User: What surface does this nanobody cover on the PEP-CTERM protein-sorting domain-containing protein from Psychromonas?

Target sequence: MKKSISLLATSMALLLATGTASARLIDGRIDFVGAAMIVTNSTEVISFDFDGTTLVSNFDGLVTGDFDGLESTAAPFTDFNVSDTAPIPLWTAGTFTFNITSFTKNQVTGGYLGDAVIGGTGIISSTDMNLDDTAGIWKLTAQGNKNLVSFSSTTVPAPAGAALLGLGLLGFGFARRNKKAS

Starting nanobody: DVQLVESGGGLVQPGGSLRLSCAASGRTSSIVIFGWFRQAPGKAREFVVAIYKGRPLSDAVSLEGRFTISRDNAKNTVYLQINSLRPEDTAVYYCASSDGGPIVSYNDEEAYDYWGQGTLVTVSS

Backbone model:
């Protein structure tokens, strides 16, 4: 009977050691600068075709939190059409990947040669096992006759709706979060 | 430069079908978008349908489902299949191409750099 109790204690010790790791949501902001060709109609963007070279911004305050240190690094963007089936790959930067889940804004402003604004929701993920998939908001702005495309992609806790999306995605993280510790 | 030559127009009965062709030549590797436009007698030219990377781009005219665009990249040829022809489809049909740019509005004729001569489609009343 002593050996059986000792084996249980060893098993519990192993569980505690493996159960101390917990994942957290990704936090911060990441902005990008790059070039694209944009296909539109009179009111909406239809597709973005990226020029292949996109950089993480190096402006102060535009790259924060878990994205610190990515400033001025290459961030491949993926060409997309707004009619593509979600999830739609958008960017990769460092260990992070962002997939579009919805379009909540899509507008051509200033007519044929004006500005375009497109944005929505998506999921930020990382190869870092300590970081859970995190709901995020993204925005992309394009300007007139110059091929200057300013991307804003931010990870923020959103109003209750985005938290519900995060809980659905955290279904993959329940095993990592280990509910017994709460 | 790009040259575009339409063909396949003609006289058809209501309810009939036509397939229009647009053969591109010259600097065809620069072409980003092909579009079809039409101009009925006494009317402004209007957008019908476009194709971008094998993807059809539509508006109200093509949304009826009677207009189908396709592209043969090997032949640098774009096709417009018109089904269930009506008298109001009578028009000169133009093929156009765009070399692109930072922003391309696919349903605006000012986005298109090169134009064909047009091919007449007449639907008998």
């Amino acid at each position: 009977m002593k050996k059986s109790i000792s084996l249980l204690a060893t098993s519990m010790a192993l569980l505690l050691a493996t159960g101390t790791a917990s994942a957290r949501l990704i936090d911060g902001r990441i902005d990008f600068v790059g070039a694209a060709m944009i296909v539109t109609n009179s009111t909406e963007v239809i597709s973005f075709d990226f020029d292949g070279t996109t950089l993480v911004s190096n402006f102060d305050g535009l790259v924060t939190g878990d994205f610190d240190g990515l400033e001025s690094t290459a961030a491949p963007f993926t060409d997309f059409n707004v009619s593509d089936t979600a999830p739609i790959p958008l960017w990769t930067a460092g260990t992070f990947t962002f997939n579009i889940t919805s379009f909540t804004k899509n507008q051509v402003t200033g007519g044929y040669l004006g500005d375009a604004v497109i944005g929505g929701t998506g999921i930020i993920s990382s190869t870092d096992m300590n970081l859970d998939d995190t709901a995020g908001i993204w925005k992309l702005t394009a300007q007139g006759n110059k091929n200057l495309v300013s991307f804003s992609s931010t990870t923020v806790p959103a109003p209750a709706g985005a938290a519900l999306l995060g809980l659905g995605l955290l279904g993959f993280g329940f095993a990592r979060r280990n509910k017994k510790a709460s | 430069d790009v040259q575009l030559v339409e063909s396949g127009g003609g006289l058809v009965q209501p309810g009939g079908s036509l397939r229009l062709s647009c053969a591109a030549s010259g600097r065809t590797s620069s072409i980003v978008i092909f579009g079809w436009f039409r101009q009925a007698p006494g009317k402004a030219r209007e957008f019908v349908v476009a194709i971008y990377k094998g993807r059809p781009l539509s508006d109200a005219v093509s949304l009826e489902g009677r207009f189908t665009i396709s592209r043969d990249n090997a032949k640098n040829t774009v096709y417009l299949q018109i089904n269930s022809l009506r008298p109001e489809d009578t028009a000169v049909y133009y093929c156009a191409s765009s070399d692109g740019g930072p922003i391309v509005s696919y349903n605006d004729e000012e986005a298109y750099d090169y134009w064909g001569q047009g091919t007449l489609v007449t639907v008998s009343s």

Reply: It covers an exposed strand, target Met37 to Thr40, which the binder's CDR3 joins through backbone hydrogen bonds. CDR3 also reaches target Tyr112 and Asn147, while CDR2 meets target Asp49. Numbering is sequential along each chain, not by an antibody scheme. All structures and outcomes here are computed rather than measured.

User: The first step is I103P. In CDR3, Ile103 only grazes target Ile38, Thr40, Tyr112, Gly114 and Gly144. Would the variant bind better or worse?

Reply: Worse, by prediction, so Ile103 stays. No reliable pose emerges. Proline restricts the backbone and lacks an amide hydrogen, which may disturb the neighbouring strand pairing.

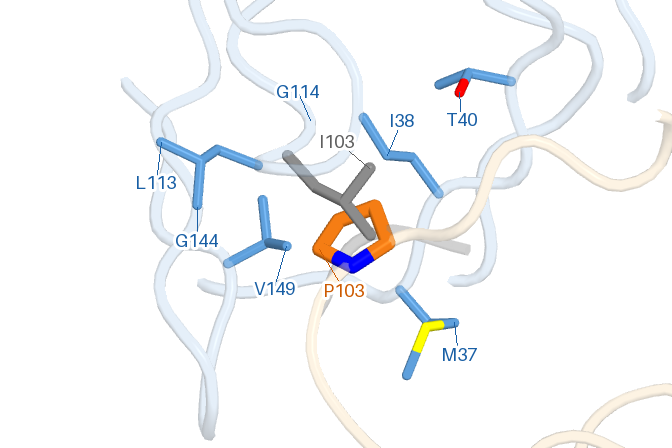
I103P near target Ile38, Thr40 and Gly114, with the old side chain gray, the new one orange and target residues blue. These views use one predicted model apiece and draw its polar contacts as dashes; the description keeps to bonds found in a majority of the models.

User: Tyr52 in CDR2 rests on target Met37 and Val39 and hydrogen-bonds to Asp49. Does Y52R strengthen or weaken the complex?

Reply: It is predicted to weaken it, and is dropped. The binder's placement becomes uncertain. Arginine could pair with the aspartate, but probably replaces the ring poorly against nonpolar neighbours.

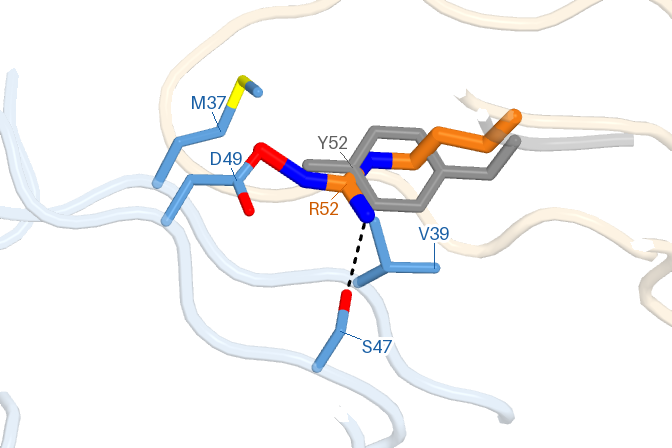
Y52R near target Met37, Val39 and Asp49.

User: In what direction would Y52W move binding, given those same tyrosine contacts?

Reply: Downward in the prediction, so tyrosine remains. Again there is no dependable pose. Tryptophan is aromatic, but its greater bulk and missing hydroxyl may not suit the space beside target Asp49.

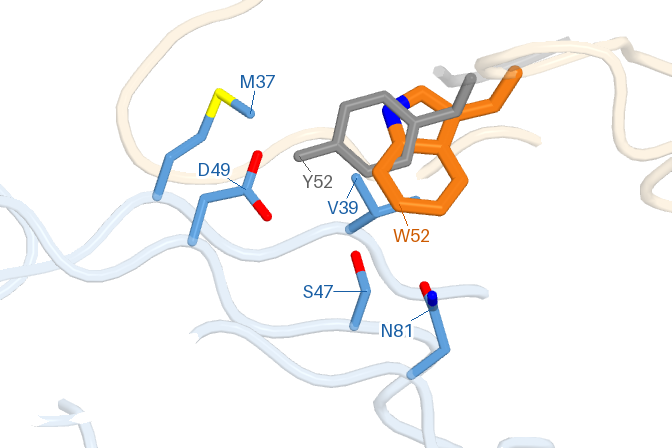
Y52W near target Met37, Val39 and Asp49.

User: Ala111 in CDR3 lies against target Tyr112. Should A111K go into affinity maturation?

Reply: It is optional, as predicted binding hardly changes, and it is not carried forward. Lysine still touches target Tyr112 and adds a hydrogen bond to its backbone. Such a bond may barely repay the cost of ordering a flexible side chain.

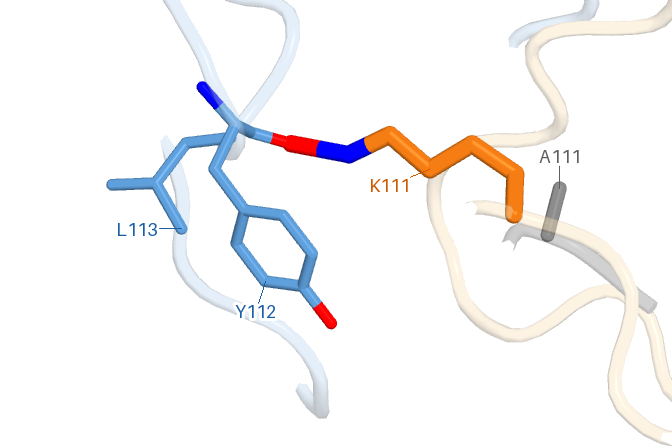
A111K beside target Tyr112 and Leu113.

User: Pro102 in CDR3 makes a backbone hydrogen bond with target Ile38 and contacts Lys146 and Asn147. Would P102L bind better or worse?

Reply: Better, by prediction, and it becomes the best design so far. Leucine keeps the backbone bond and reaches target Ala142, Asn147, Leu148 and Val149. Binder Ile103 and Val104 also gain packing, though binder Arg55 loses its salt bridge to target Asp84. Leucine probably fills a largely hydrophobic patch that proline cannot reach.

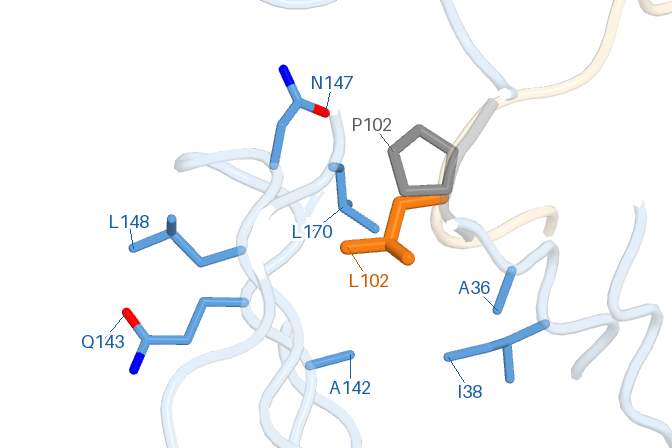
P102L near target Ile38, Ala142, Asn147 and Leu148, with the old binder laid onto the new pose.

User: In that design, Asp108 of CDR3 hydrogen-bonds to the backbone of target Tyr112. Does D108S strengthen or weaken the complex?

Reply: Neither, as modelled, so Asp108 stays. Serine makes no lasting target contact, while binder Asp113 gains a salt bridge to target Arg177. The lost bond may be minor, or offset by that gain.

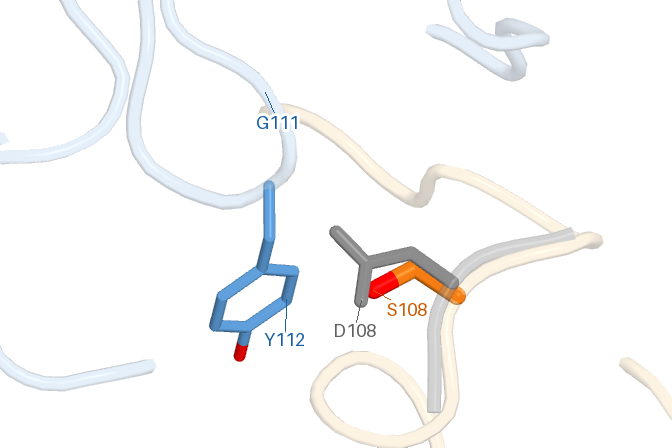
D108S near target Gly111 and Tyr112.

User: Tyr106 in CDR3 pairs its backbone with target Thr40 and leans on Thr40 and Asn41. Which way would Y106S move binding?

Reply: Sharply downward in the prediction, and it is discarded. No convincing pose is found. Serine could make the same backbone bond, so the ring's packing probably helps secure this end of the pairing.

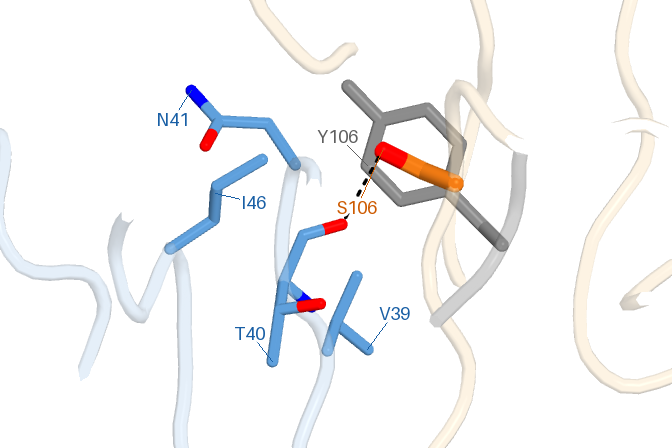
Y106S near target Thr40, Asn41 and Ile46.

User: Gly100 in CDR3 just brushes target Met37. Does G100T belong in affinity maturation?

Reply: No, it is expected to undermine binding. Threonine only skims target Lys146, the pose shifts, and binder Ile33, Ile103 and Val104 each lose a contact. The loop may need glycine's small size or flexibility.

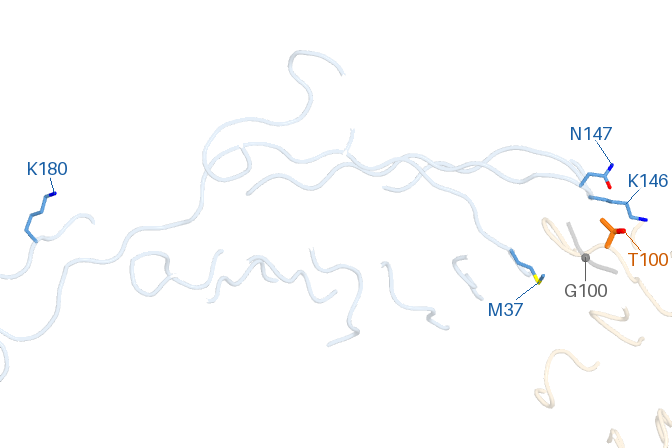
G100T near target Met37, Lys146 and Asn147.

User: Its neighbour Gly101 lightly touches target Ala36 and Met37. Would G101H bind better or worse than the best design so far?

Reply: Better, by prediction, so it is kept alongside P102L. Histidine settles against target Tyr112, and binder Ile103 gains packing on target Thr40 and Tyr112, although binder Ile33 leaves target Val39. The ring plausibly helps seat the loop against that tyrosine.

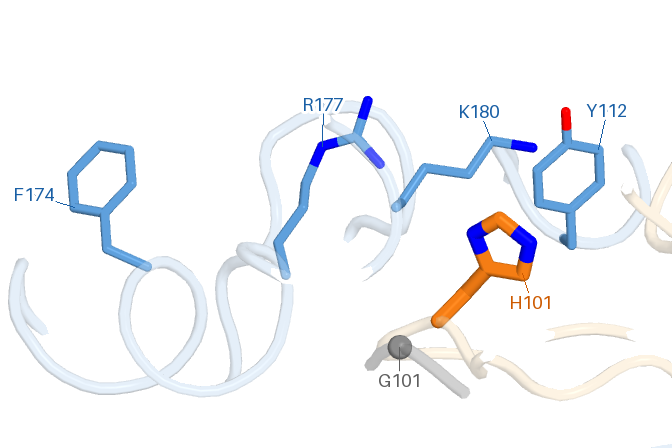
G101H near target Tyr112, Phe174 and Arg177.

User: Binder Tyr52 now contacts target Val39 and Asp49, still hydrogen-bonding to the latter. Does Y52T strengthen or weaken the complex?

Reply: It weakens the modelled complex greatly, and is dropped. Threonine hardly reaches target Val39 and loses the Asp49 bond, while binder His101 and Leu102 shed contacts too. All three replacements suggest that this site needs tyrosine's particular combination of ring and hydroxyl.

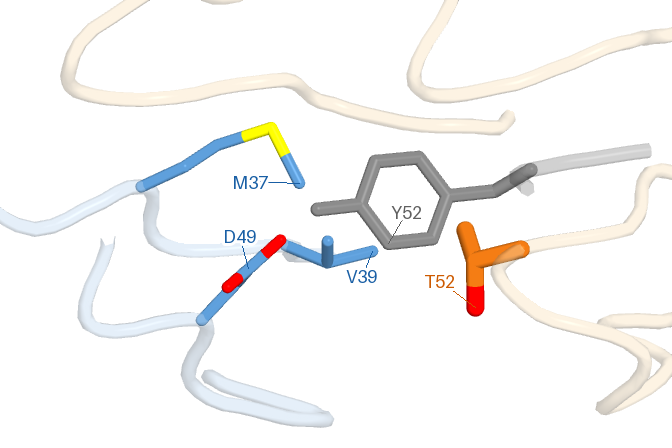
Y52T near target Met37, Val39 and Asp49.

User: Besides its backbone bond, binder Leu102 now nestles against target Ile38, Ala142, Asn147 and Leu148. Where would L102M take binding?

Reply: Downward, as computed, so leucine stays. Methionine keeps the backbone bond and touches target Asn147, Leu148 and Val149, but gives up packing on Ile38 and Ala142. An unbranched chain may fill the patch less snugly.

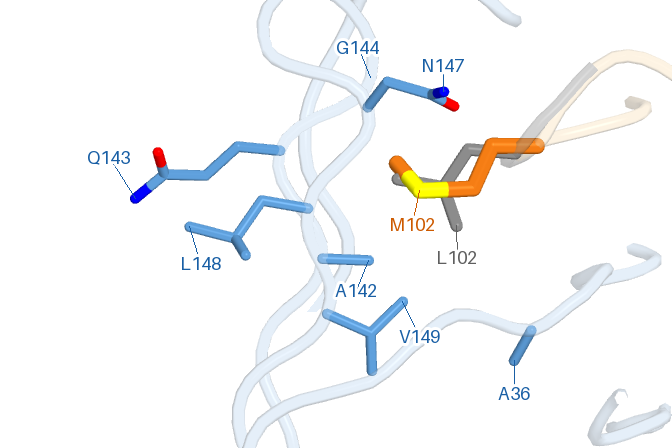
L102M near target Ala142, Asn147, Leu148 and Val149.

User: Should L102T, replacing the same leucine and its contacts, go into affinity maturation?

Reply: No, predicted binding falls steeply. Threonine keeps the bond to target Ile38 and adds one to the backbone of Lys146, but leucine's packing disappears. A short polar side chain apparently leaves the hydrophobic patch unfilled.

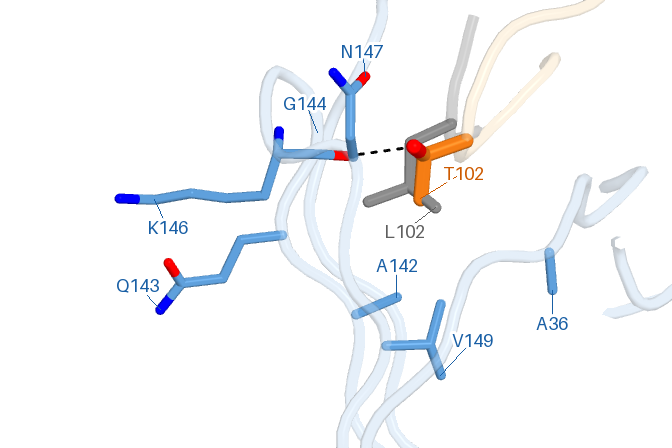
L102T near target Ala142, Lys146 and Asn147.

User: Binder Tyr106 still has its backbone bond to target Thr40 and its packing on Thr40 and Asn41. Would Y106W bind better or worse?

Reply: Far worse, by prediction, so tyrosine is retained. The complex has no trustworthy pose. Taken with serine, this suggests that the site needs a closely fitting ring, and tryptophan may be too broad.

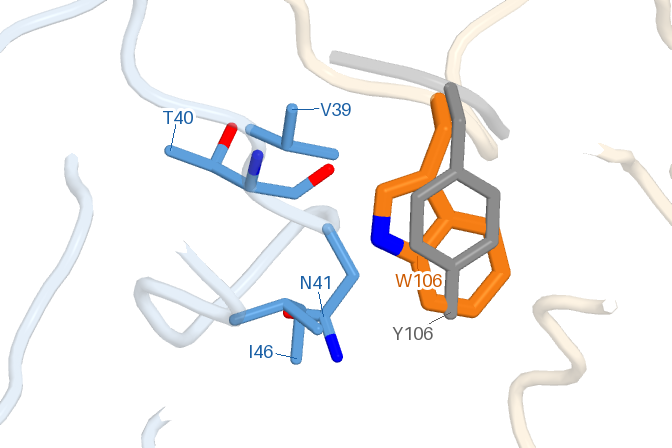
Y106W near target Thr40, Asn41 and Ile46.

User: Glu110 in CDR3 only grazes target Tyr112. Does E110M strengthen or weaken the complex?

Reply: It is predicted to weaken it, and is left out. Methionine does pack against target Tyr112, so the contacts don't explain the decline.

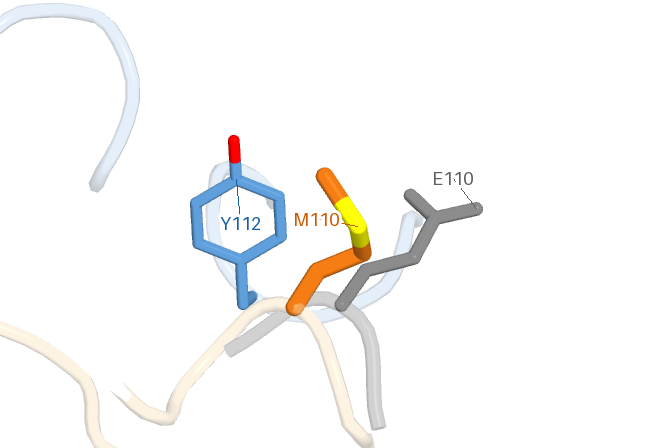
E110M beside target Tyr112.

User: Back at binder Leu102, on target Ile38, Ala142, Asn147 and Leu148, which way would L102F move binding?

Reply: Downward in the prediction, so leucine remains. Phenylalanine keeps the backbone bond and spreads onto target Gln143, Gly144 and Val149, but no longer packs on Ile38. Across the variants here, shape seems to matter more than breadth of contact.

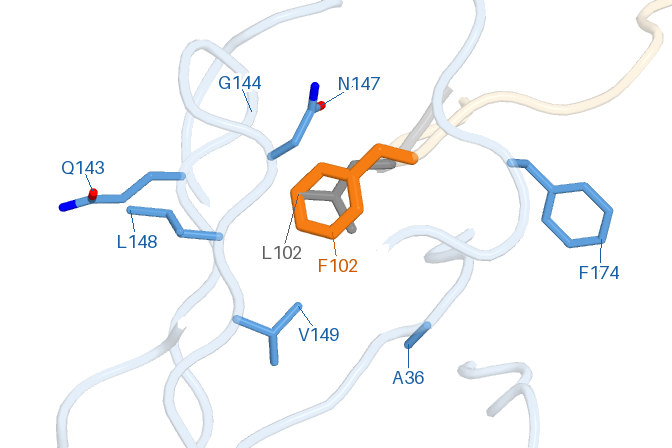
L102F near target Gln143, Gly144, Leu148 and Val149.

User: With His101 now in the binder, Tyr106 still sits on target Thr40 and Asn41. Should Y106S go into affinity maturation in this background?

Reply: No, predicted binding again drops heavily, with no reliable pose. The improvement from His101 apparently cannot make up for the missing ring.

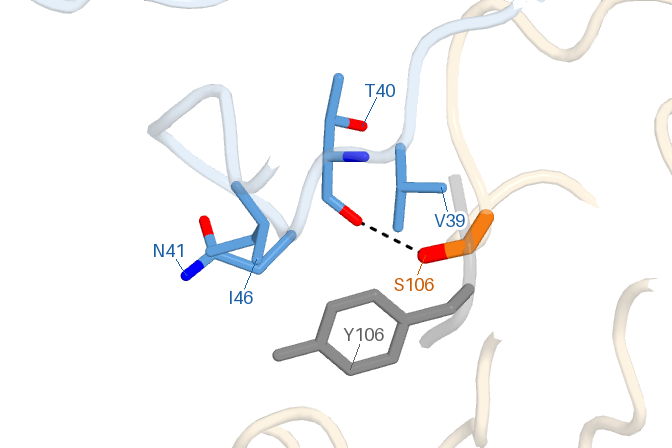
Y106S near target Val39, Thr40 and Asn41.

User: Binder His101 rests against target Tyr112. Would H101M bind better or worse?

Reply: Worse, as modelled, so histidine stays. Methionine also touches target Tyr112, but binder Ile103 loses its contact there. A flat ring may organise this cluster better than a flexible chain.

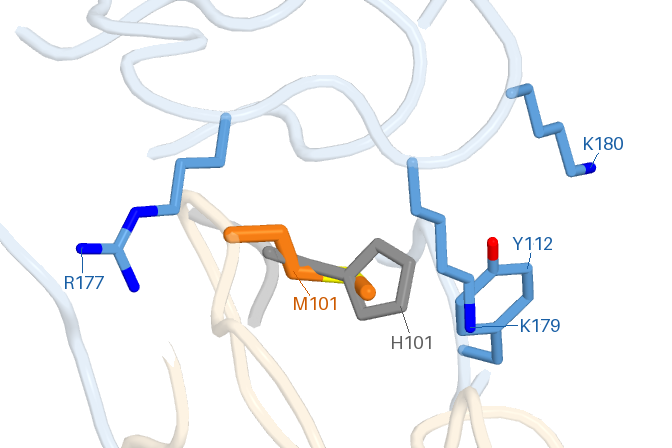
H101M near target Tyr112, Arg177 and Lys180.

User: Ile31 in CDR1 has no persistent contact with the target. Does I31T strengthen or weaken the complex?

Reply: It is predicted to strengthen it, and the mutation is kept. Threonine makes no lasting contact either, so the interface offers no explanation. An indirect effect on the loop is possible.

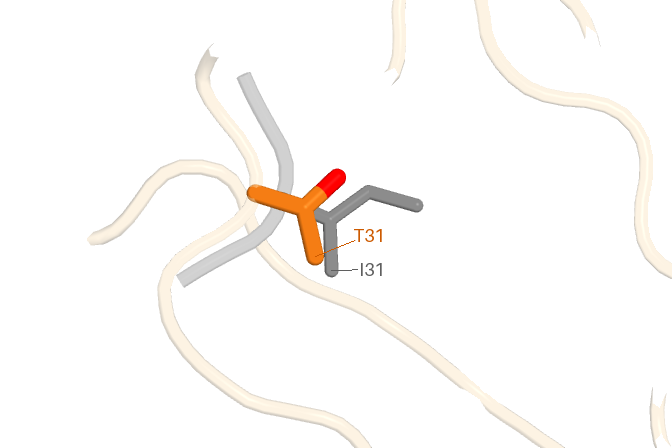
I31T, with no target residue close enough to be drawn.

User: Which design is best overall?

Reply: The one carrying I31T+G101H+P102L. It is predicted to bind far better than the starting nanobody, with a confidently modelled interface.

Final sequence: DVQLVESGGGLVQPGGSLRLSCAASGRTSSTVIFGWFRQAPGKAREFVVAIYKGRPLSDAVSLEGRFTISRDNAKNTVYLQINSLRPEDTAVYYCASSDGHLIVSYNDEEAYDYWGQGTLVTVSS

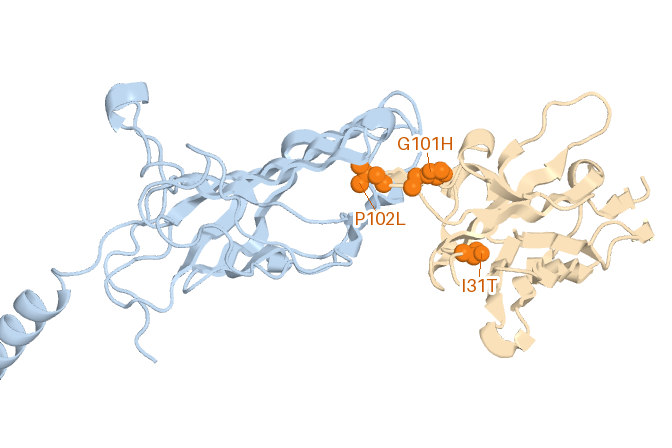
The whole final complex, with the target pale blue, the binder pale orange and side chains that differ from the start as orange spheres.

User: What does this target want from a binder?

Reply: The predictions favor a CDR3 that pairs with target Ile38 and Thr40 through the backbones of binder residues 102, 104 and 106. Along it, they favor a medium, branched hydrophobic side chain, leucine, at 102 against target Ile38, Ala142 and Leu148. They also favor histidine at 101 and isoleucine at 103 against target Tyr112, and tyrosine at 106 over target Thr40 and Asn41. In CDR2, Tyr52 suits target Val39 and Asp49, offering both a ring and a hydrogen bond. Threonine is preferred at binder position 31 for unclear reasons, while 108 and 111 tolerate the changes tried.

The predictions argue against shrinking or enlarging either binder tyrosine, putting proline at 103, or replacing Gly100 with threonine. They also disfavor short polar, unbranched or aromatic side chains at 102, and methionine at 101 or 110. An added contact alone does not reliably improve predicted binding.